Reworking a minibinder against a dockerin from Ruminococcus flavefaciens

The starting design was a 70-residue minibinder that laid its first helix and parts of four strands across the helices of its target, a dockerin domain-containing protein from Ruminococcus flavefaciens. All structures and effects on binding described here were computed predictions, and none was measured.

Target sequence: MDDQFLLGDVNGDKQINAVDVLSVLAYYALIFTDKDGDYNQQQKKPADVNNDGAINAVDVSNILAYYAYVSTTKENVAALEEYIKTK

Starting design: PLKVSKDVAKAMVPLMKDAAAIDGFDVTVKAKPNGDGTGTLTFNAKKKETGVTVPLTFEVDDEDADELES

Structure prediction before any mutation:
Amino acid sequence: MDDQFLLGDVNGDKQINAVDVLSVLAYYALIFTDKDGDYNQQQKKPADVNNDGAINAVDVSNILAYYAYVSTTKENVAALEEYIKTK
Amino acid sequence: PLKVSKDVAKAMVPLMKDAAAIDGFDVTVKAKPNGDGTGTLTFNAKKKETGVTVPLTFEVDDEDADELES
């Protein structure tokens, strides 16, 4: 029913936090060690936060930085895509 | 909570440290056995410029994950 996605929200709970960082990292670890990844398209799209067609260290770093930003910001929290452009 | 195999966790440690460094984070890794055949790993990611620290905790399907501490 809800096919929309939020960049960085890999598990679909509408939050971007430690779970998303760890999920993308675990997927990257599988790919990095030449194993089949376990993401479907609903996970791949939000995981590729810089939209370069790859899911790698850059995406993990961007989601981590955003999680730290959200954790320390009380008001006027920027969306992930805005945060990435201006950091 | 996220749960991964020990083999995946072994790969996650260096990859996390490398990825976090892109944005200036230092990562320390702590492990704790849970007493039921699983372990808990925590990445503490600290931004060098600000001192901001966030924890990322997950489960490993092997209680002997303490060798992954760093």
């Amino acid at each position: 029913m809800d096919d929309q996605f939020l960049l960085g929200d890999v598990n679909g709970d509408k939050q971007i936090n430690a779970v998303d960082v760890l999920s993308v990292l675990a997927y990257y670890a599988l790919i990095f060690t030449d194993k089949d990844g376990d993401y479907n398209q609903q996970q791949k799209k939000p995981a590729d936060v810089n939209n370069d067609g790859a899911i790698n260290a850059v995406d993990v770093s961007n989601i981590l930085a955003y999680y730290a930003y959200v954790s320390t910001t009380k008001e006027n929290v920027a969306a992930l895509e805005e945060y990435i452009k201006t950091k | 909570p996220l749960k991964v195999s020990k083999d995946v966790a072994k790969a996650m440690v260096p990859l996390m440290k490398d990825a976090a460094a892109i944005d200036g984070f230092d990562v320390t890794v702590k492990a704790k056995p849970n007493g039921d055949g699983t372990g808990t790993l925590t990445f503490n990611a600290k931004k060098k410029e600000t001192g901001v620290t966030v924890p990322l905790t997950f489960e490993v399907d092997d209680e002997d994950a303490d060798e992954l501490e760093s």

Along the binder's helix, M12 and L15 covered the target's L25, A26, Y28, A29 and F32, while M16 reached target L25 and L64. Farther along, binder A19 and I22 sat by the target's A57 to S61 stretch, and binder D23 made a hydrogen bond to target S61 and a salt bridge to target K87. From the strands, binder F25 lay over target L64, A65 and A68, and binder L2, F43, L56 and F58 gathered around target L22. This design served as the first lead.

Trial 1 changed V to L at position 8, A to W at 20 and F to L at 25. When these were modeled, the complex was destabilized. Binder V8 and A20 had been on the fringe, grazing target L30 and L64 respectively, whereas F25 had been well seated. The variant could not be placed reliably, so crowding by the tryptophan and loss of the aromatic ring both remained possible causes.

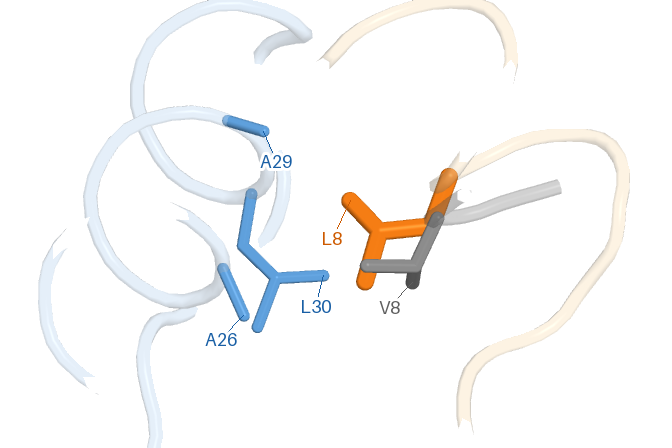
V to L at binder position 8 near target A26, A29 and L30, with the old side chain gray, the new one orange and target residues blue. In every panel, a dashed line is a polar contact in that particular model; only those that persist from model to model count as bonds in the text.

Trial 2 changed V to T at position 8, F to W at 25 and F to A at 58. The predicted interaction kept about the strength of the current lead. T8 settled against target A26, W25 held target L64 and A68 but not A65, and A58 only brushed target L22. Binder D23 also lost a hydrogen bond to target S61 and its contact with A65, and binder F43 left target L25. Gains and losses may have cancelled, and the lead stayed as it was.

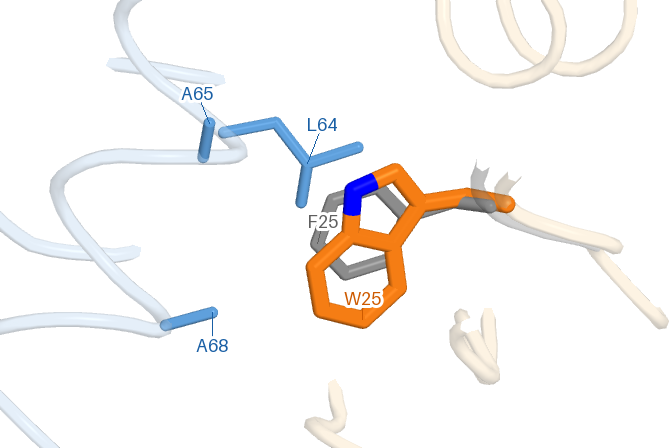
F to W at binder position 25, with target L64, A65 and A68.

Trial 3 changed A to K at position 19, and the computed call on binding was weaker. The alanine had nestled against target A57 and V60, with its backbone hydrogen-bonded to target S61. No dependable pose emerged for the lysine variant. A long, charged side chain was probably a poor match for so close and nonpolar a spot.

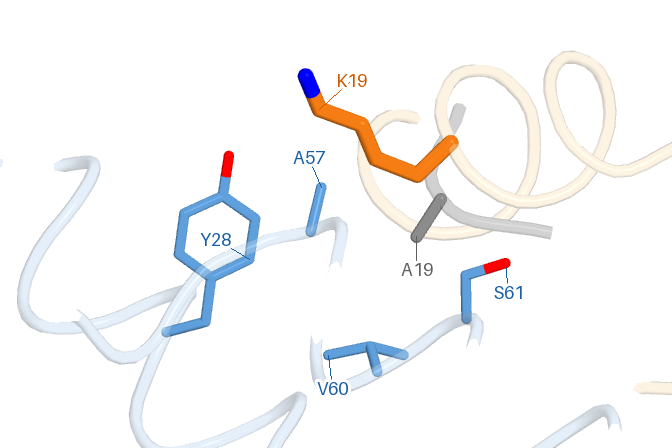
A to K at binder position 19, overlaid on the earlier design's pose, with target Y28, A57, V60 and S61.

Trial 4 changed D to E at position 26, which appeared to leave predicted affinity higher. Neither residue, on the binder's second strand, made lasting contact with the target, so the contacts did not explain the gain. Glutamate generally suits a strand better than aspartate, and it may have steadied the segment carrying F25. This variant became the current lead.

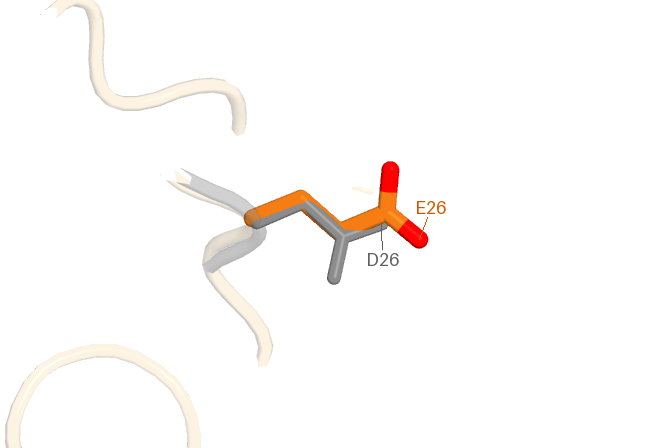
D to E at binder position 26, with no target residue near enough to be drawn.

Trial 5 changed V to Y at position 8, F to W at 25 and L to I at 56. The modeled complex was greatly destabilized. Binder L56 had lain among target A18, V21, L22, L64 and Y67, bridging both sides of the site, and the variant had no trustworthy placement. Since W25 had been accommodated in trial 2, suspicion fell more on the bulky tyrosine or on isoleucine's branching close to the backbone, though neither was tested alone.

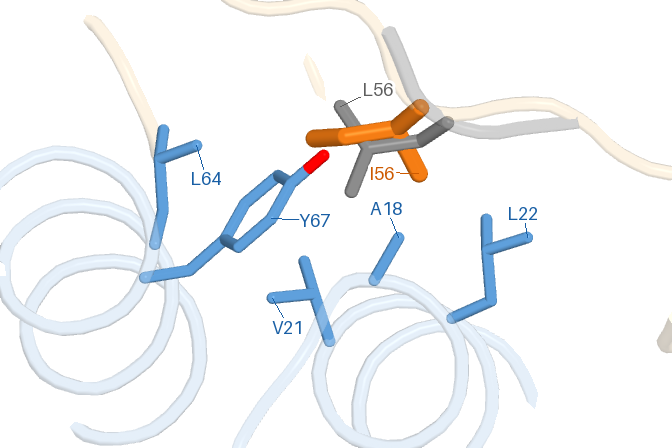
L to I at binder position 56, with target A18, V21, L22, L64 and Y67.

Trial 6 changed D to S at position 23, F to M at 25 and L to P at 56. This variant's predicted interaction lost a great deal of strength against the current lead, and its pose was unresolved. Serine could not replace the salt bridge to target K87, methionine offered no flat ring to target L64 and A68, and proline may have distorted the binder's fourth strand. Any of these could have contributed.

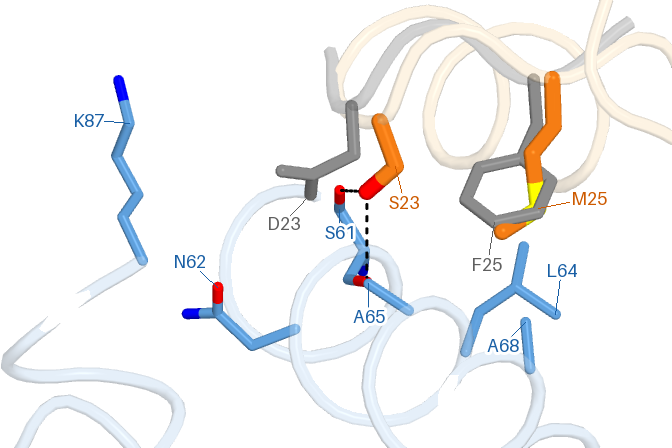
D to S at binder position 23 and F to M at 25, with target S61, N62, L64, A65, A68 and K87.

Trial 7 changed F to Y at position 25, and binding was predicted to weaken. The ring still lay against target L64 and A68 but no longer met A65. The added hydroxyl, with no hydrogen bond to the target to repay it, perhaps sat poorly on this nonpolar patch. Losing A65 need not have been the whole story, since the W25 variant in trial 2 had lost it too and held level, albeit with other changes.

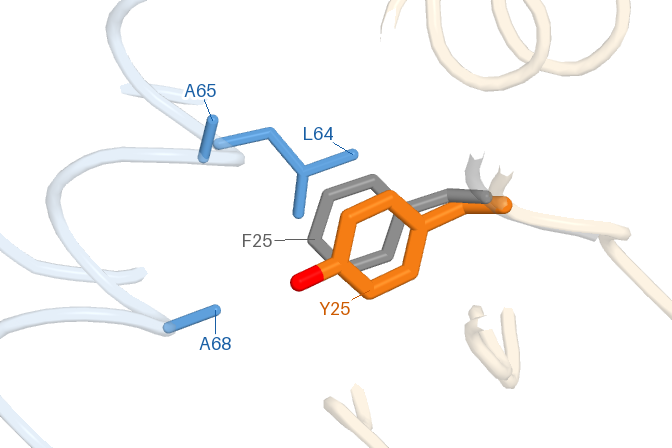
F to Y at binder position 25, with target L64, A65 and A68.

Trial 8 changed L to Y at position 2, which seemed to leave predicted affinity about where it was. The leucine had touched target L22, while the longer tyrosine also reached target S23 and A26, and binder V8 now rested on A26 as well. The wider coverage brought no clear benefit, and the change was not carried into the next trial.

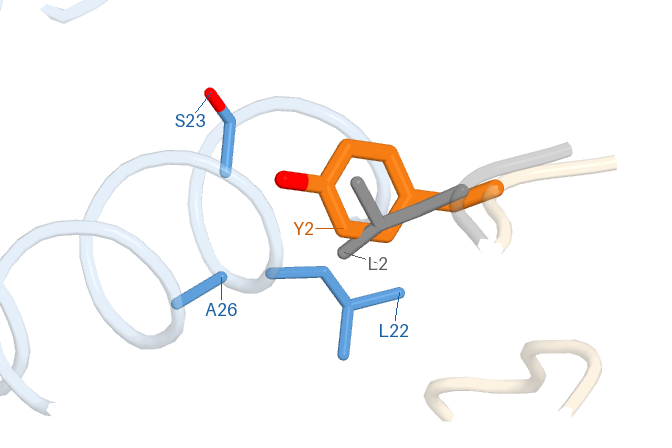
L to Y at binder position 2, with target L22, S23 and A26.

Trial 9 changed M to Q at position 12, A to V at 19 and F to L at 43. When these were modeled, the complex was severely destabilized, with no credible arrangement of the two chains. Binder M12 had covered target L25 and A26, and F43 target L22 and L25. The changes put a polar amide and a smaller side chain over that greasy surface while adding bulk beside target A57 and V60, and their effects could not be separated.

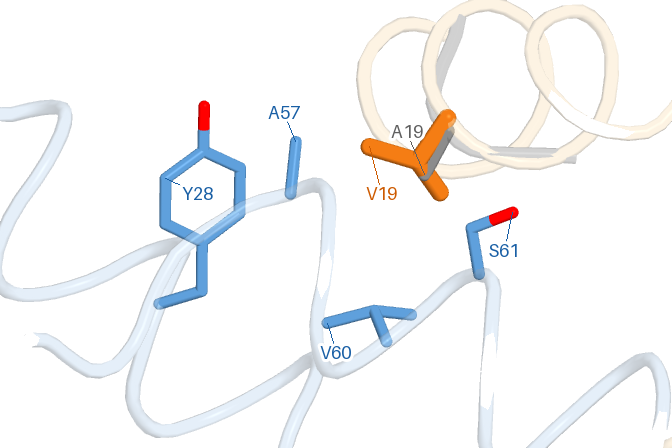
A to V at binder position 19, with target Y28, A57, V60 and S61.

Trial 10 changed D to F at position 23. The predicted interaction fell far below that of the current lead, and the binder could not be docked with any certainty. The aspartate had hydrogen-bonded to target S61, touched A65 and paired with K87. A phenyl ring can supply neither side-chain hydrogen bonds nor charge, so this single change suggested that the site called for a compact polar group.

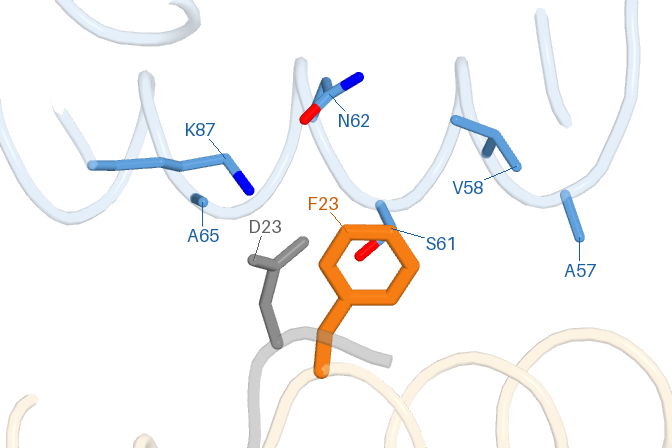
D to F at binder position 23, overlaid on the earlier design's pose, with target A57, V58, S61, N62, A65 and K87.

Trial 11 changed V to T at position 8, A to P at 11 and F to A at 58. The computed call on binding was greatly improved. T8 rested against target A26, and P11 fitted against target A29 and T33, which alanine had only skimmed. A58 gave up most of the contact with target L22, binder F43 left target L25, and binder L2 gained target S23. The proline ring plausibly filled a gap at the edge of the site. Trial 2 had shared T8 and A58 without a gain, but it also carried W25 and lacked E26, so proline could not be given sole credit. All three changes entered the current lead.

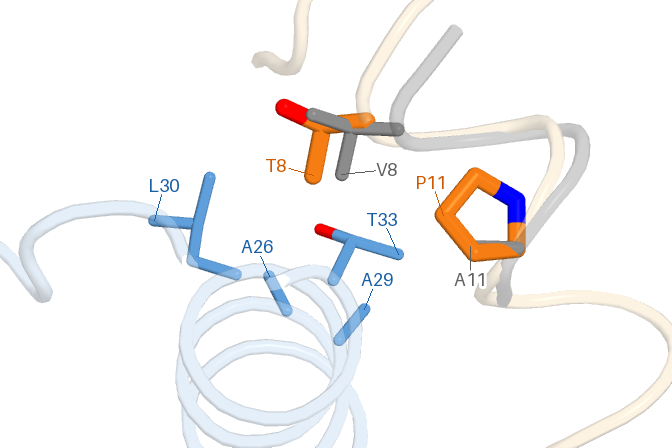
V to T at binder position 8 and A to P at 11, with target A26, A29, L30 and T33.

Trial 12 changed D to N at position 23, A to D at 45 and T to Y at 57, which appeared to leave predicted affinity much lower. N23 still hydrogen-bonded to target S61 and K87, but the salt bridge was gone. D45 lost alanine's contact with target L64, and Y57 lost threonine's faint touch on target L22. Binder T50 and V52 gained target A68, while binder L2, T8 and F43 slipped off target S23, A26 and L22 respectively. Removing a paired charge and introducing another near a leucine could both have been costly.

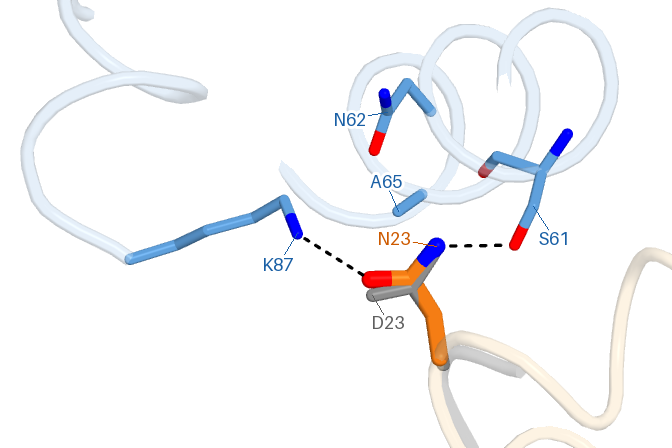
D to N at binder position 23, with target S61, N62, A65 and K87.

Trial 13 changed M to I at position 12, L to T at 15 and A to G at 45. In the model the complex was heavily destabilized, and no pose could be trusted. Binder M12 had reached target L25 and A26, and L15 target Y28, A29 and F32. Their replacements were shorter and beta-branched, which tends to suit a helix less well, and glycine removed the methyl that had met target L64. The loss may have been cumulative.

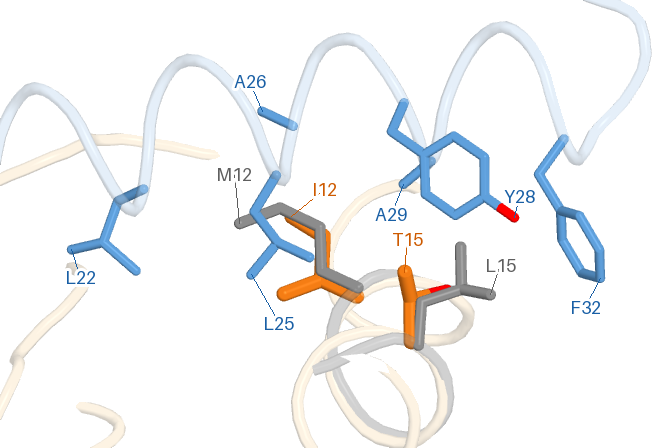
L to T at binder position 15 and M to I at 12, with target L22, L25, A26, Y28, A29 and F32.

Trial 14 changed M to V at position 12, L to Y at 15 and P to S at 55. The variant's predicted interaction was far weaker than the current lead's. V12 kept target L25 but no longer reached A26, while Y15 retained leucine's partners. S55 merely grazed target A18 and Y67, without the backbone hydrogen bond that P55 had made to Y67. The visible losses were at 12 and 55, although that did not clear the tyrosine.

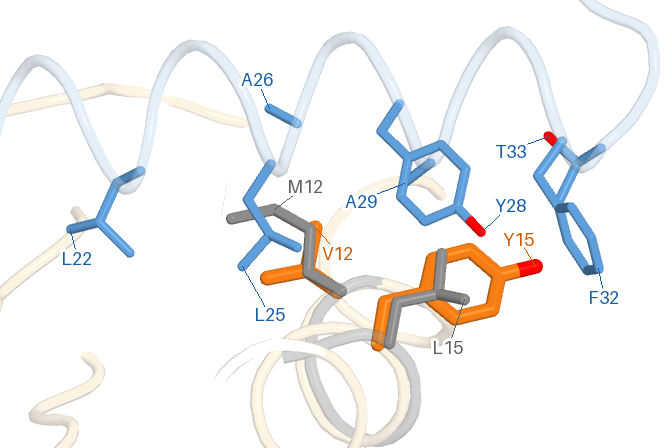
L to Y at binder position 15 and M to V at 12, with target L22, L25, A26, Y28, A29, F32 and T33.

Trial 15 changed L to V at position 15, F to A at 25 and L to R at 56. Binding was predicted to be much weakened, and the variant found no convincing position on the target. The changes trimmed the side chains facing target F32 and A68 and brought a charge into the hydrophobic hollow by target V21, L64 and Y67. Each was a plausible liability.

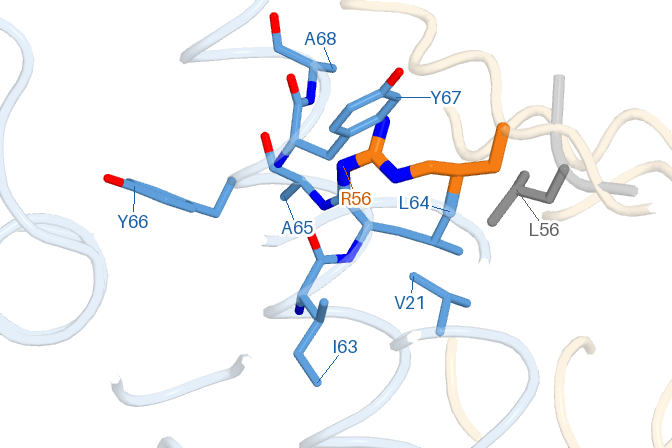
L to R at binder position 56, with target V21, I63, L64, A65, Y66, Y67 and A68.

Trial 16 changed L to Y at position 2, now in the design carrying T8, P11 and A58. It seemed to leave predicted affinity higher. The tyrosine kept leucine's contacts with target L22 and S23 and added A26. These were the same partners as in trial 8, so contacts alone did not explain the different result. Perhaps a ring near target L22 was worth more once binder F58 was gone. The variant became the current lead.

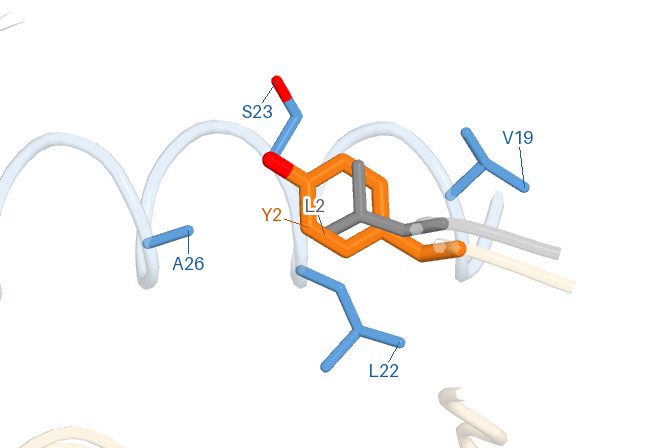
L to Y at binder position 2, with target V19, L22, S23 and A26.

Trial 17 changed M to W at position 16. When it was modeled, the complex was strongly destabilized. Tryptophan met target L25 and L64, just as methionine had, but binder L56 lost target L64 and binder P55 lost its backbone hydrogen bond to target Y67, while binder V54 picked up L64. The rigid indole probably nudged the fourth strand out of place, where flexible methionine had left it room.

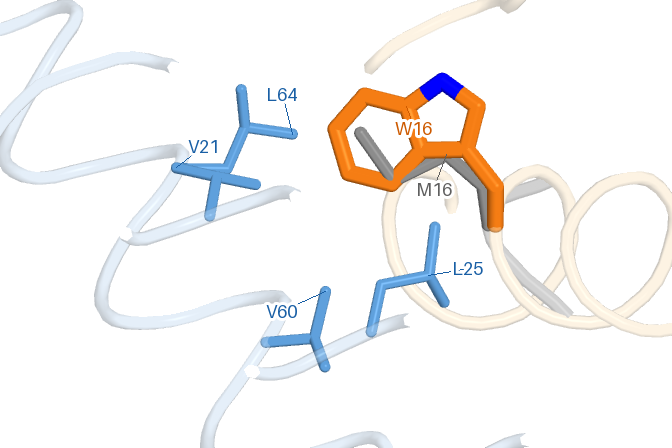
M to W at binder position 16, with target V21, L25, V60 and L64.

Trial 18 changed Y to W at position 2, L to A at 15 and A to Y at 19. The predicted interaction lost much of the current lead's strength, leaving no reliable pose to inspect. Tryptophan enlarged the ring by target L22, alanine stripped most of the side chain facing target Y28 and F32, and tyrosine added bulk by target A57 and V60. That last change echoed trials 3 and 9, though it was not isolated here.

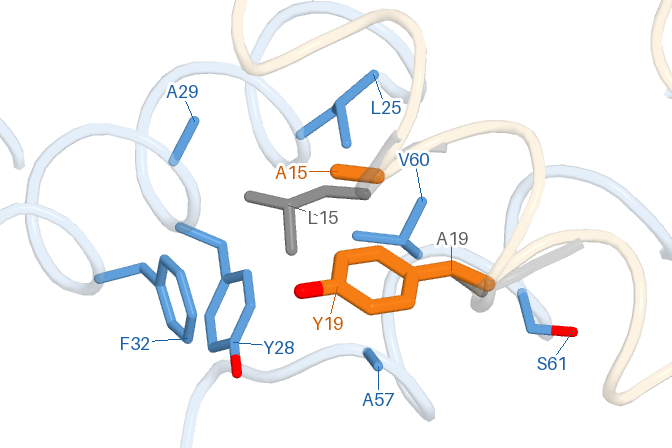
A to Y at binder position 19 and L to A at 15, with target L25, Y28, A29, F32, A57, V60 and S61.

The best design overall was the one from trial 16, carrying L to Y at position 2, V to T at 8, A to P at 11, D to E at 26 and F to A at 58. Its interface was modeled with confidence, and it was predicted to bind far better than the start.

Final design: PYKVSKDTAKPMVPLMKDAAAIDGFEVTVKAKPNGDGTGTLTFNAKKKETGVTVPLTAEVDDEDADELES

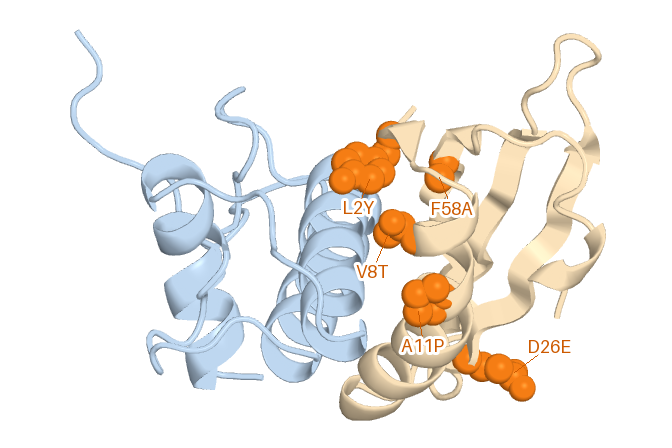
The whole final complex, with the target pale blue, the binder pale orange and the side chains that differ from the start as orange spheres.

For this target, the predictions favored a closely fitted hydrophobic face with a polar anchor. On the binder, that meant flexible methionine at 16 over target L25 and L64, alanine at 19 against target A57 and V60, and phenylalanine at 25 over target L64, A65 and A68, with aspartate at 23 engaging target S61 and K87. Single changes supported each of those choices. Binder M12, L15, A45, P55 and L56 also seemed worth keeping, though they were only ever changed in combination.

The predicted gains came around the margins: tyrosine at binder position 2, which helped only in the later background, threonine at 8 and proline at 11 together with alanine at 58, and glutamate at 26, away from the target. The predictions argued against extra bulk at 16 or 19, a hydroxyl on the ring at 25 and a hydrophobic ring at 23. More tentatively, they disfavored shorter side chains at 12 and 15 and charges facing the nonpolar surface around target L64.